Mutating a minibinder against a DUF3562 domain-containing protein

The target is a DUF3562 domain-containing protein, possibly a single domain of it. Its site consists of two helical stretches and the loop between them, with hydrophobic side chains set among polar and charged ones.

Target sequence: MAIEDEDREIDVVVERISARFPEVPVDDVRDQVLAELGRYQTAHVRDFVPVLVENAVTDVLRSGSRPPRPVRRSPPPDR

The starting design, a helical minibinder of 91 residues: SLPEKDKRIIAKIARLMIKWAKRVRKEMKDDPDAENFVGLFINFARIITRAKGVSAKGIAEDAILFLDKLAEKIPMSNEAKEEVREIMKNA

The two are predicted to dock like this:
């Protein structure tokens, strides 16, 4: 039953995201939600997972037409 | 129920997440996503302080995972991971 509770929460997450981004097909939203969920397979506190999944997918979709410029390059070697 | 030692360690990790929320707000004030990242740190802190049946070690591992996913967007999350490790080393 705990597994079904998380599945239910994930379905609600998909529904909430789809409502906010109607231009994105629901199946694409679900695929991104499931992919992000998979990145938390080792989490012990499962309660934080759905909110982080929703936040991460929302962030990607909000920036979907033009992502932020990455700042992940190594710092300049000067200094 | 958790030992008192574990509750103290978890509280330290939660306070660390709040410290980093404040630092993100200050150092990324020009980033339109800064408040979103602040919210992630605060929400994580709330969840771990209310969690049941998870040891301080498990909470620390979850904090490292959380911070590792943020490092893609917040490079100073690597410093935060080091601080979690220091809390566990000194516990």
């Amino acid at each position: 039953m705990a597994i079904e509770d998380e599945d239910r929460e994930i379905d609600v997450v998909v529904e909430r995201i789809s409502a906010r981004f109607p231009e994105v097909p629901v199946d694409d939203v679900r695929d991104q939600v499931l992919a992000e969920l998979g990145r938390y397979q080792t989490a012990h506190v499962r309660d934080f997972v759905p909110v982080l999944v929703e936040n991460a997918v929302t962030d990607v979709l909000r920036s979907g037409s033009r992502p932020p410029r990455p700042v992940r390059r190594s710092p300049p070697p000067d200094r | 129920s958790l030992p008192e030692k574990d509750k103290r360690i978890i509280a330290k990790i939660a306070r660390l997440m709040i410290k980093w929320a404040k630092r993100v707000r200050k150092e990324m004030k020009d980033d339109p996503d800064a408040e979103n990242f602040v919210g992630l740190f605060i929400n994580f802190a709330r969840i771990i302080t209310r969690a049941k049946g998870v040891s301080a070690k498990g909470i620390a591992e979850d904090a490292i995972l959380f911070l590792d996913k943020l490092a893609e967007k917040i490079p100073m999350s690597n410093e935060a991971k080091e601080e979690v490790r220091e809390i566990m080393k000194n516990a």

All structures and binding effects here are computational predictions, with no experimental measurement behind them. Each variant is made from the best design so far, called the parent, and compared with it.

Variant 1 carries D33R and A51W and is a poorer predicted binder. In the parent, Asp33 on helix 2 forms a salt bridge with target Arg62, though it also lies near target Asp59, and loop residue Ala51 rests against target Val45. Arginine could repel Arg62, and tryptophan may be too large for the alanine's space. The variant cannot be placed reliably on the target, so both explanations are inferences.

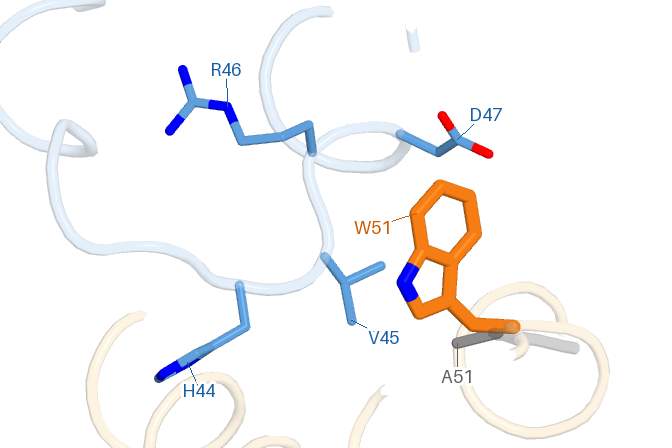
A51W beside target His44, Val45, Arg46 and Asp47, with the old side chain gray, the new one orange and target residues blue. Dashes in these pictures mark polar contacts in a single prediction; only those that persist from model to model count as bonds in the text.

Variant 2, with K29P and D31H, is predicted to destabilize the complex. Both positions are in the loop before binder helix 2, and neither has a lasting target contact in the parent. No dependable binding mode emerges, and the contacts do not say why. Proline restricts the backbone and might distort the loop.

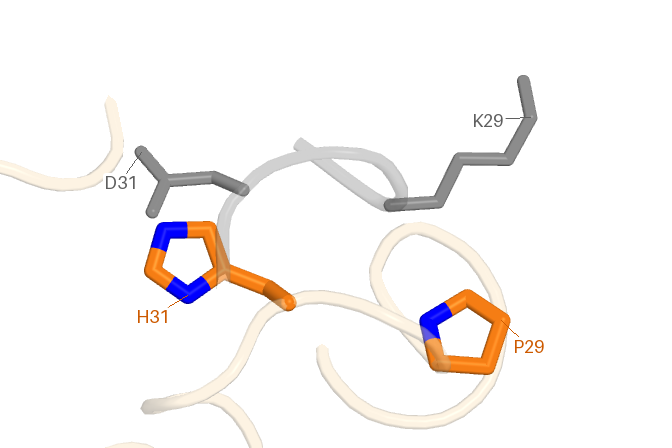
K29P and D31H, with no target residue near enough to draw.

Variant 3 combines N36D and D62E and is a much poorer predicted binder. The parent's Asn36, on helix 2, hydrogen bonds to target Asn55. Its Asp62, on helix 3, lies against target Ala43, His44 and Phe48, and hydrogen bonds to the His44 side chain and the backbone of His44 and Val45. Glutamate keeps the charge but may overreach this arrangement, while aspartate at 36 gives up a hydrogen bond donor. The variant's own contacts are uncertain.

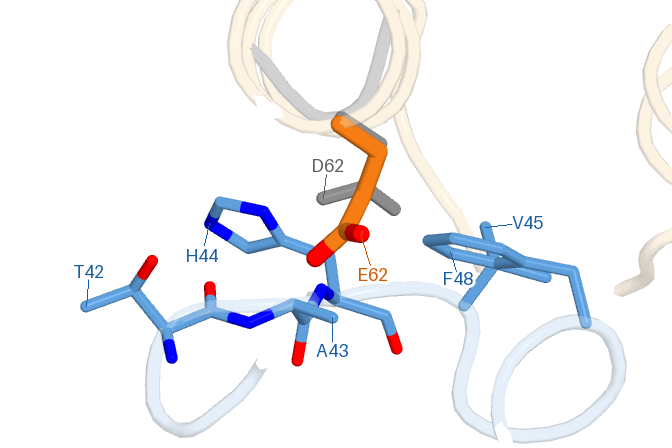
D62E laid onto the parent's pose, with target Ala43, His44, Val45 and Phe48.

In variant 4, N43F and G58D together are predicted to be neutral, and the parent stays. On binder helix 2, Asn43 only grazes target Val51, whereas phenylalanine packs against both Phe48 and Val51. On helix 3, Asp58 keeps the glycine's backbone hydrogen bond to target His44 and adds packing and another hydrogen bond there. Binder Ile47 also reaches target Val45, but His44 loses its packing with binder Val54 and its hydrogen bond with binder Glu61. Gains and losses may cancel.

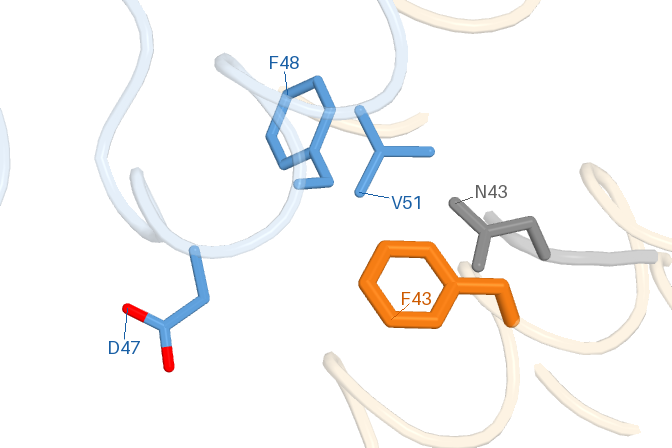
N43F with target Asp47, Phe48 and Val51.

Variant 5 introduces F41L and K69Y and is a much better predicted binder. Lys69, on binder helix 3, lies against target Arg39 and Tyr40, bringing two positive charges together. Tyrosine removes that pairing and instead covers target Leu52 and Ala56, a nonpolar patch suited to a ring. Binder Asp33 also no longer sits close to target Asp59. Position 41 on helix 2 has no stable target contact as either residue, but could affect the binder's own packing, so the gain belongs to the pair. This variant becomes the parent.

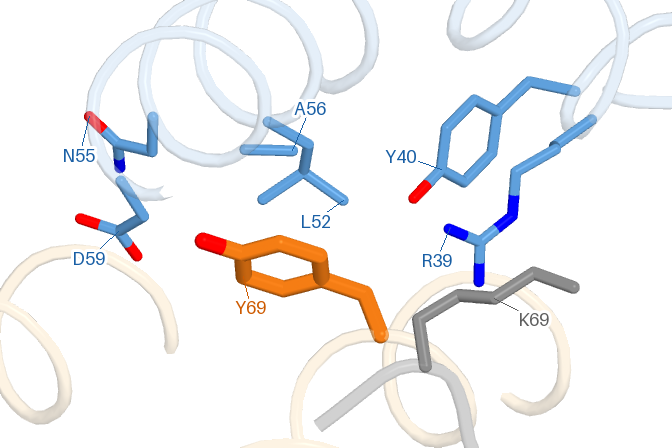
K69Y among target Arg39, Tyr40, Leu52 and Ala56.

Variant 6 has P32N and D62S, which are predicted to be strongly deleterious. Binder Pro32 is a loop residue with no regular target partner, while Asp62 holds the target loop at His44 and Val45. Serine is shorter and uncharged, and no reliable complex is modelled. Taken with variant 3, this suggests that aspartate's reach and carboxylate both matter, although each test includes a second mutation.

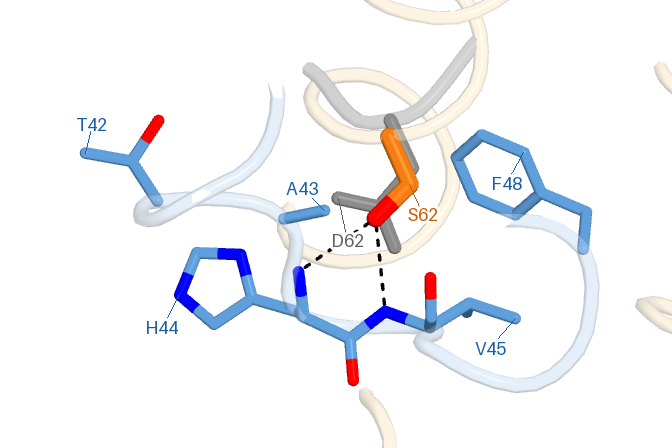
D62S facing target Ala43, His44, Val45 and Phe48.

Variant 7, L40Y with I59Y, is predicted to destabilize the complex greatly. In the parent, Leu40 on helix 2 sits against target Val51 and Leu52, and Ile59 on helix 3 just brushes target Val45. The variant finds no convincing placement. Bulky rings with polar tips may fit poorly at the interface or between the binder's helices.

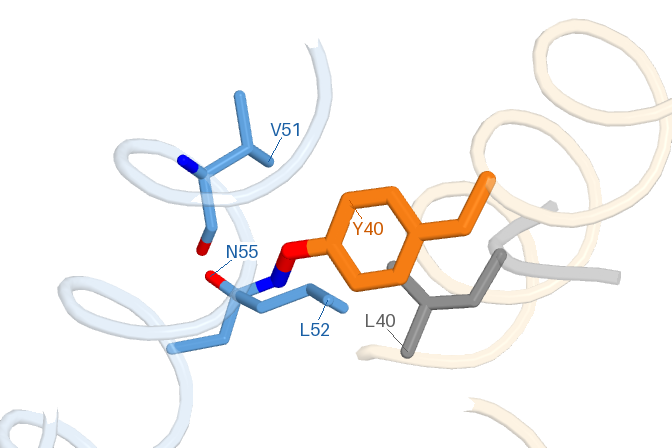
L40Y near target Val51, Leu52 and Asn55.

With E27D and V54M, variant 8 is a far poorer predicted binder. Position 27 on binder helix 1 has no persistent target contact before or after. Loop residue Val54 touches target His44 and Val45, but methionine keeps only Val45. Binder Ala51 loses target Val45, binder Asp62 loses target Phe48, and binder Asp33 again approaches target Asp59, although some new packing appears elsewhere. A long, flexible side chain may seat the target loop less well than compact valine.

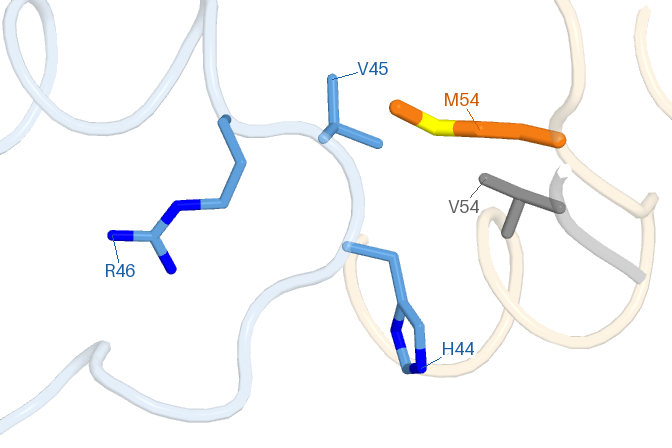
V54M beside target His44, Val45 and Arg46.

Variant 9 makes Y69L and E72Q on helix 3, and the pair is predicted to be highly deleterious. Leucine touches target Tyr40 in place of the Leu52 and Ala56 patch, and glutamine loses the salt bridge from Glu72 to target Arg39. Binder Leu40, Ala51 and Asp62 also lose packing, while Asp33 regains its salt bridge along with its acidic neighbour. Hydrophobicity alone may not suffice at 69, but the lost charge at 72 could also be responsible.

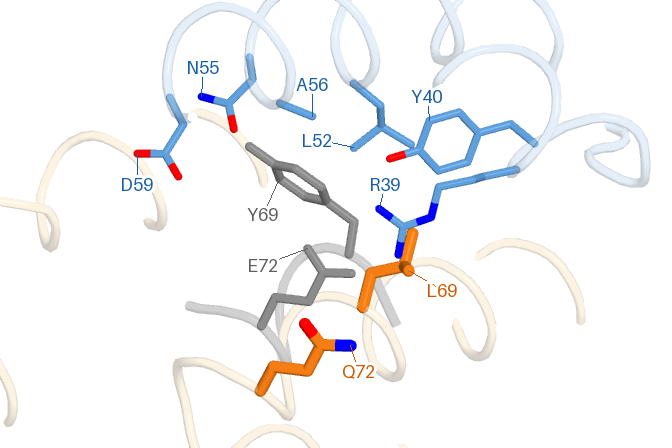
Y69L and E72Q with target Arg39, Tyr40, Leu52 and Ala56.

Variant 10 carries M28D and P32E and is a poorer predicted binder. Neither position, at the end of helix 1 and in the following loop, engages the target steadily in either design. Binder Leu40 nevertheless trades target Leu52 for Asn55, and binder Ala51 and Val54 lose target Val45. New contacts, including a hydrogen bond from binder Tyr69 to Asn55, apparently do not compensate. The effect looks indirect.

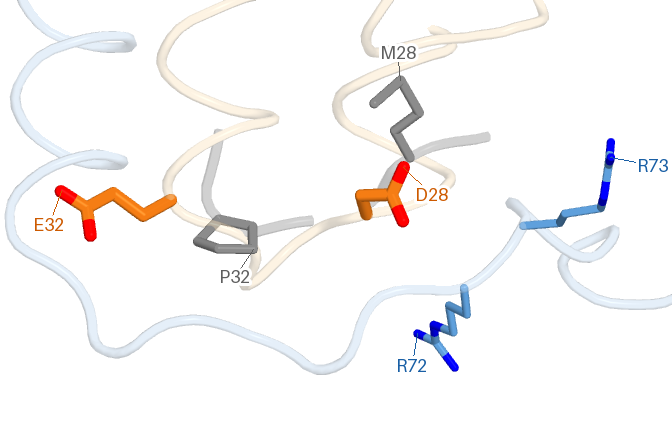
M28D and P32E with target Arg72 and Arg73.

Variant 11, M28K with D31H, is predicted to destabilize the complex. Again neither old nor new residues hold a target contact. Binder Leu40 leaves target Val51 and Leu52 and binder Ala51 leaves target Val45, while the polar links from binder Asp33 and Asn36 return. Those links may be worth less than the hydrophobic packing that is lost.

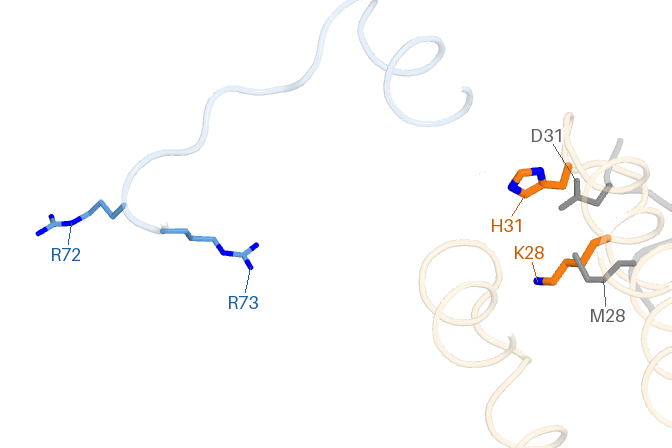
M28K and D31H with target Arg72 and Arg73.

In variant 12, the helix 1 mutations W20Q and M28K are predicted to be deleterious. Neither position has a steady target partner, yet binder Leu40 and Ala51 lose the same packing as in variant 11, with other contacts forming at target Asn55 and Val45. All three variants that put a charge in place of Met28 fare worse. It may help position the binding helices, though it is never changed alone.

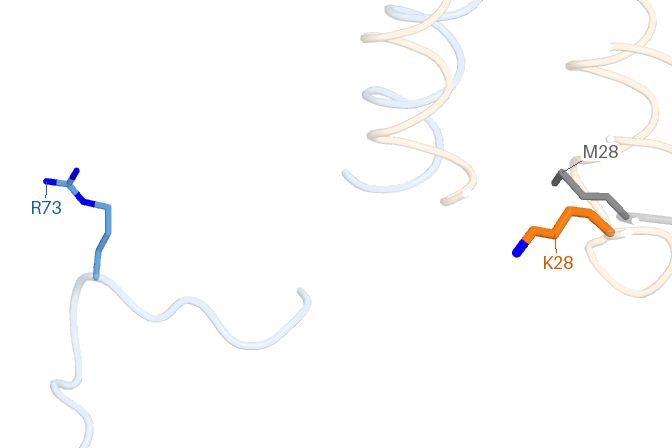
M28K with target Arg73.

Variant 13 places L65Y and F66Y on helix 3 and is a much poorer predicted binder. Leu65 contacts target Tyr40 and Ala43, and its replacement keeps only Tyr40. At 66, tyrosine retains the phenylalanine's contacts with target Phe48 and Leu52 and adds Tyr40. The binder shifts on the target, and its Leu40, Ala51 and Asp62 lose packing partners as other contacts form. The larger, more polar pair may push helix 3 out of position.

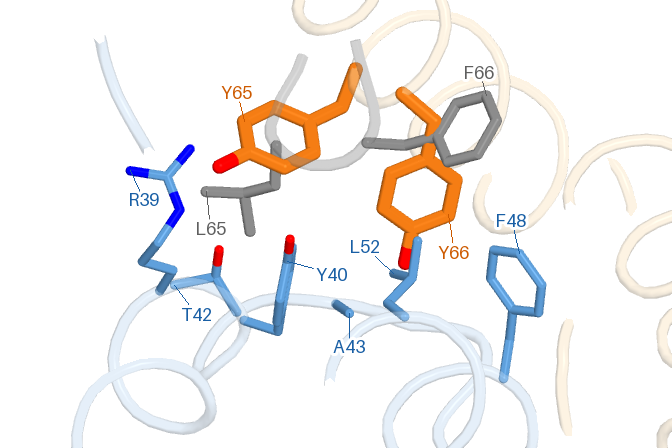
L65Y and F66Y among target Tyr40, Ala43, Phe48 and Leu52.

Variant 14 has E27R and D31Q, which are predicted to be neutral and are not kept. These helix 1 and loop positions make no lasting target contact, and the interface is unchanged. This part of the binder evidently tolerates some polar substitutions, even a charge reversal.

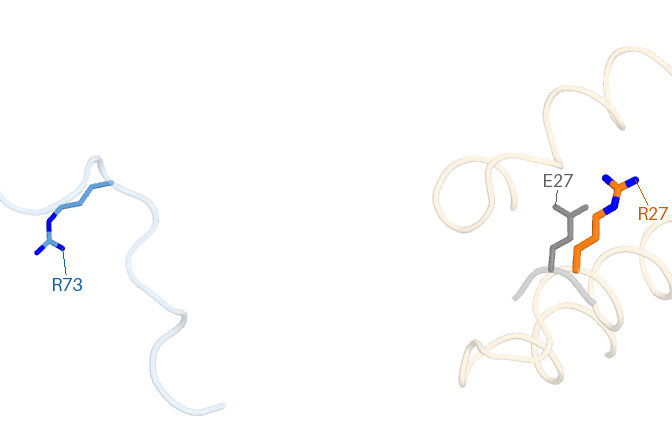
E27R with target Arg73.

Variant 15 pairs N43F with S77L and is predicted to stabilize the complex. Asn43 has no steady contact in this parent, whereas phenylalanine lies against target Asp47, Phe48 and Val51, extending the nonpolar face of helix 2. Binder Leu40 gives up Val51, binder Asn36 and Tyr69 gain hydrogen bonds to target Asn55, and Tyr69 also reaches target Arg39. Position 77 on helix 4 stays out of the interface. The new ring is a plausible cause, but N43F is also part of neutral variant 4, so its partner mutation or the parent may matter. Both mutations pass into the new parent.

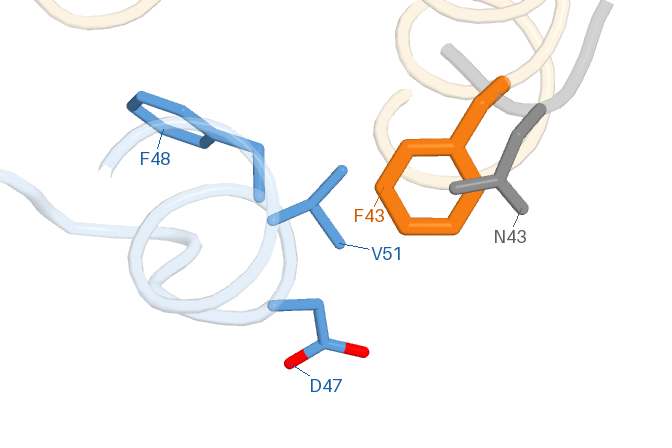
N43F beside target Asp47, Phe48 and Val51.

Variant 16, with I47V and D68G, is a poorer predicted binder. Ile47 on binder helix 2 spans target Val45, Asp47 and Phe48, and the shorter valine no longer reaches Phe48. On helix 3, glycine loses the marginal contact of Asp68 with target Arg39. Either reduced hydrophobic cover or a more flexible helix could explain the decline.

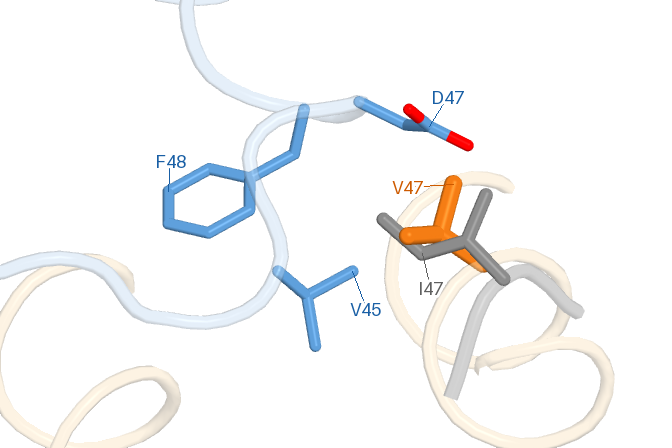
I47V with target Val45, Asp47 and Phe48.

Variant 17 carries I9T and M88I and is about as good a predicted binder as the parent, which is retained. These positions, on helices 1 and 4, lie away from the target, and no interface contact changes.

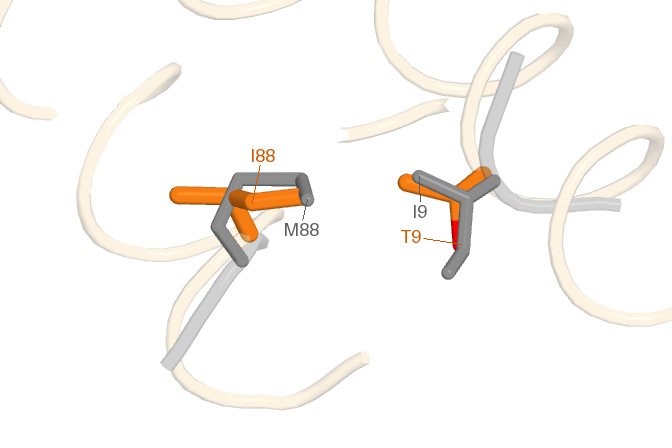
I9T and M88I, with no target residue close enough to show.

In variant 18, F37I and D68G are predicted to destabilize the complex severely. Isoleucine on helix 2 loses the faint contact of Phe37 with target Asn55. Target Arg39 loses both its light touch with binder Asp68 and its packing with binder Tyr69. These small changes hardly explain so large a drop. Phe37 may support the binder's fold, and glycine may loosen the helix next to Tyr69.

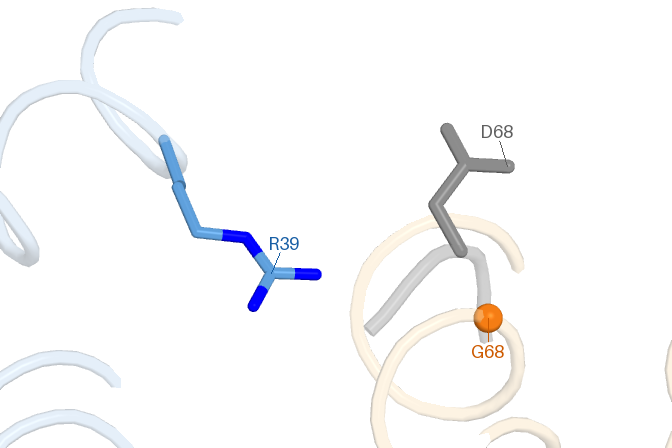
D68G near target Arg39.

The best design overall is variant 15, which carries F41L, N43F, K69Y and S77L. It is a much better predicted binder than the starting design, and its interface is modelled with confidence.

Final sequence: SLPEKDKRIIAKIARLMIKWAKRVRKEMKDDPDAENFVGLLIFFARIITRAKGVSAKGIAEDAILFLDYLAEKIPMLNEAKEEVREIMKNA

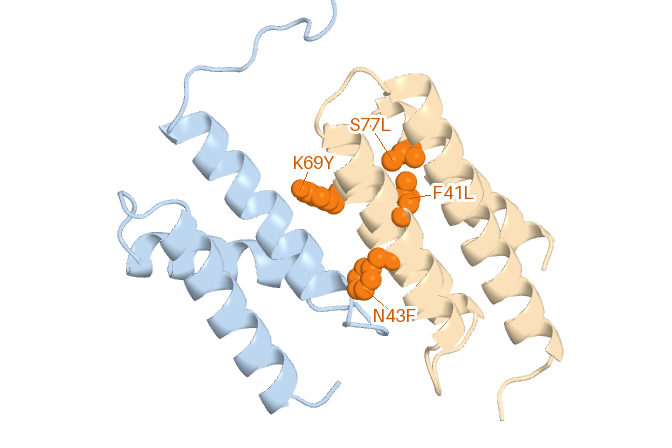
The final complex, with the target pale blue, the binder pale orange and side chains that differ from the start as orange spheres.

The predictions favor a binder that covers target Val45, Phe48, Val51 and Leu52 with closely fitted hydrophobic side chains. Binder Leu40, Phe43, Phe44 and Ile47 supply these from helix 2, compact Ala51 and Val54 from the loop, and Phe66 from helix 3, with Leu65 alongside on target Tyr40 and Ala43. The favored design keeps aspartate at binder position 62 to hydrogen bond with the target's His44 and Val45 backbone. At 69 it has an uncharged aromatic residue that reaches target Leu52, Asn55 and Ala56. Around the edge, binder Asn36 hydrogen bonds to target Asn55, and binder Asp33, Glu72 and Lys73 pair with target Arg62, Arg39 and Asp59, respectively.

Because the mutations come in pairs, the cautions are tentative. The predictions argue against resizing binder Asp62, putting longer or bulkier residues at 40, 51, 54, 65 or 66, shortening Ile47, or placing a positive charge beside target Arg39. They also favor preserving the scaffold behind the interface, which means keeping Phe37 and avoiding a charge at 28, proline at 29 and glycine at 68.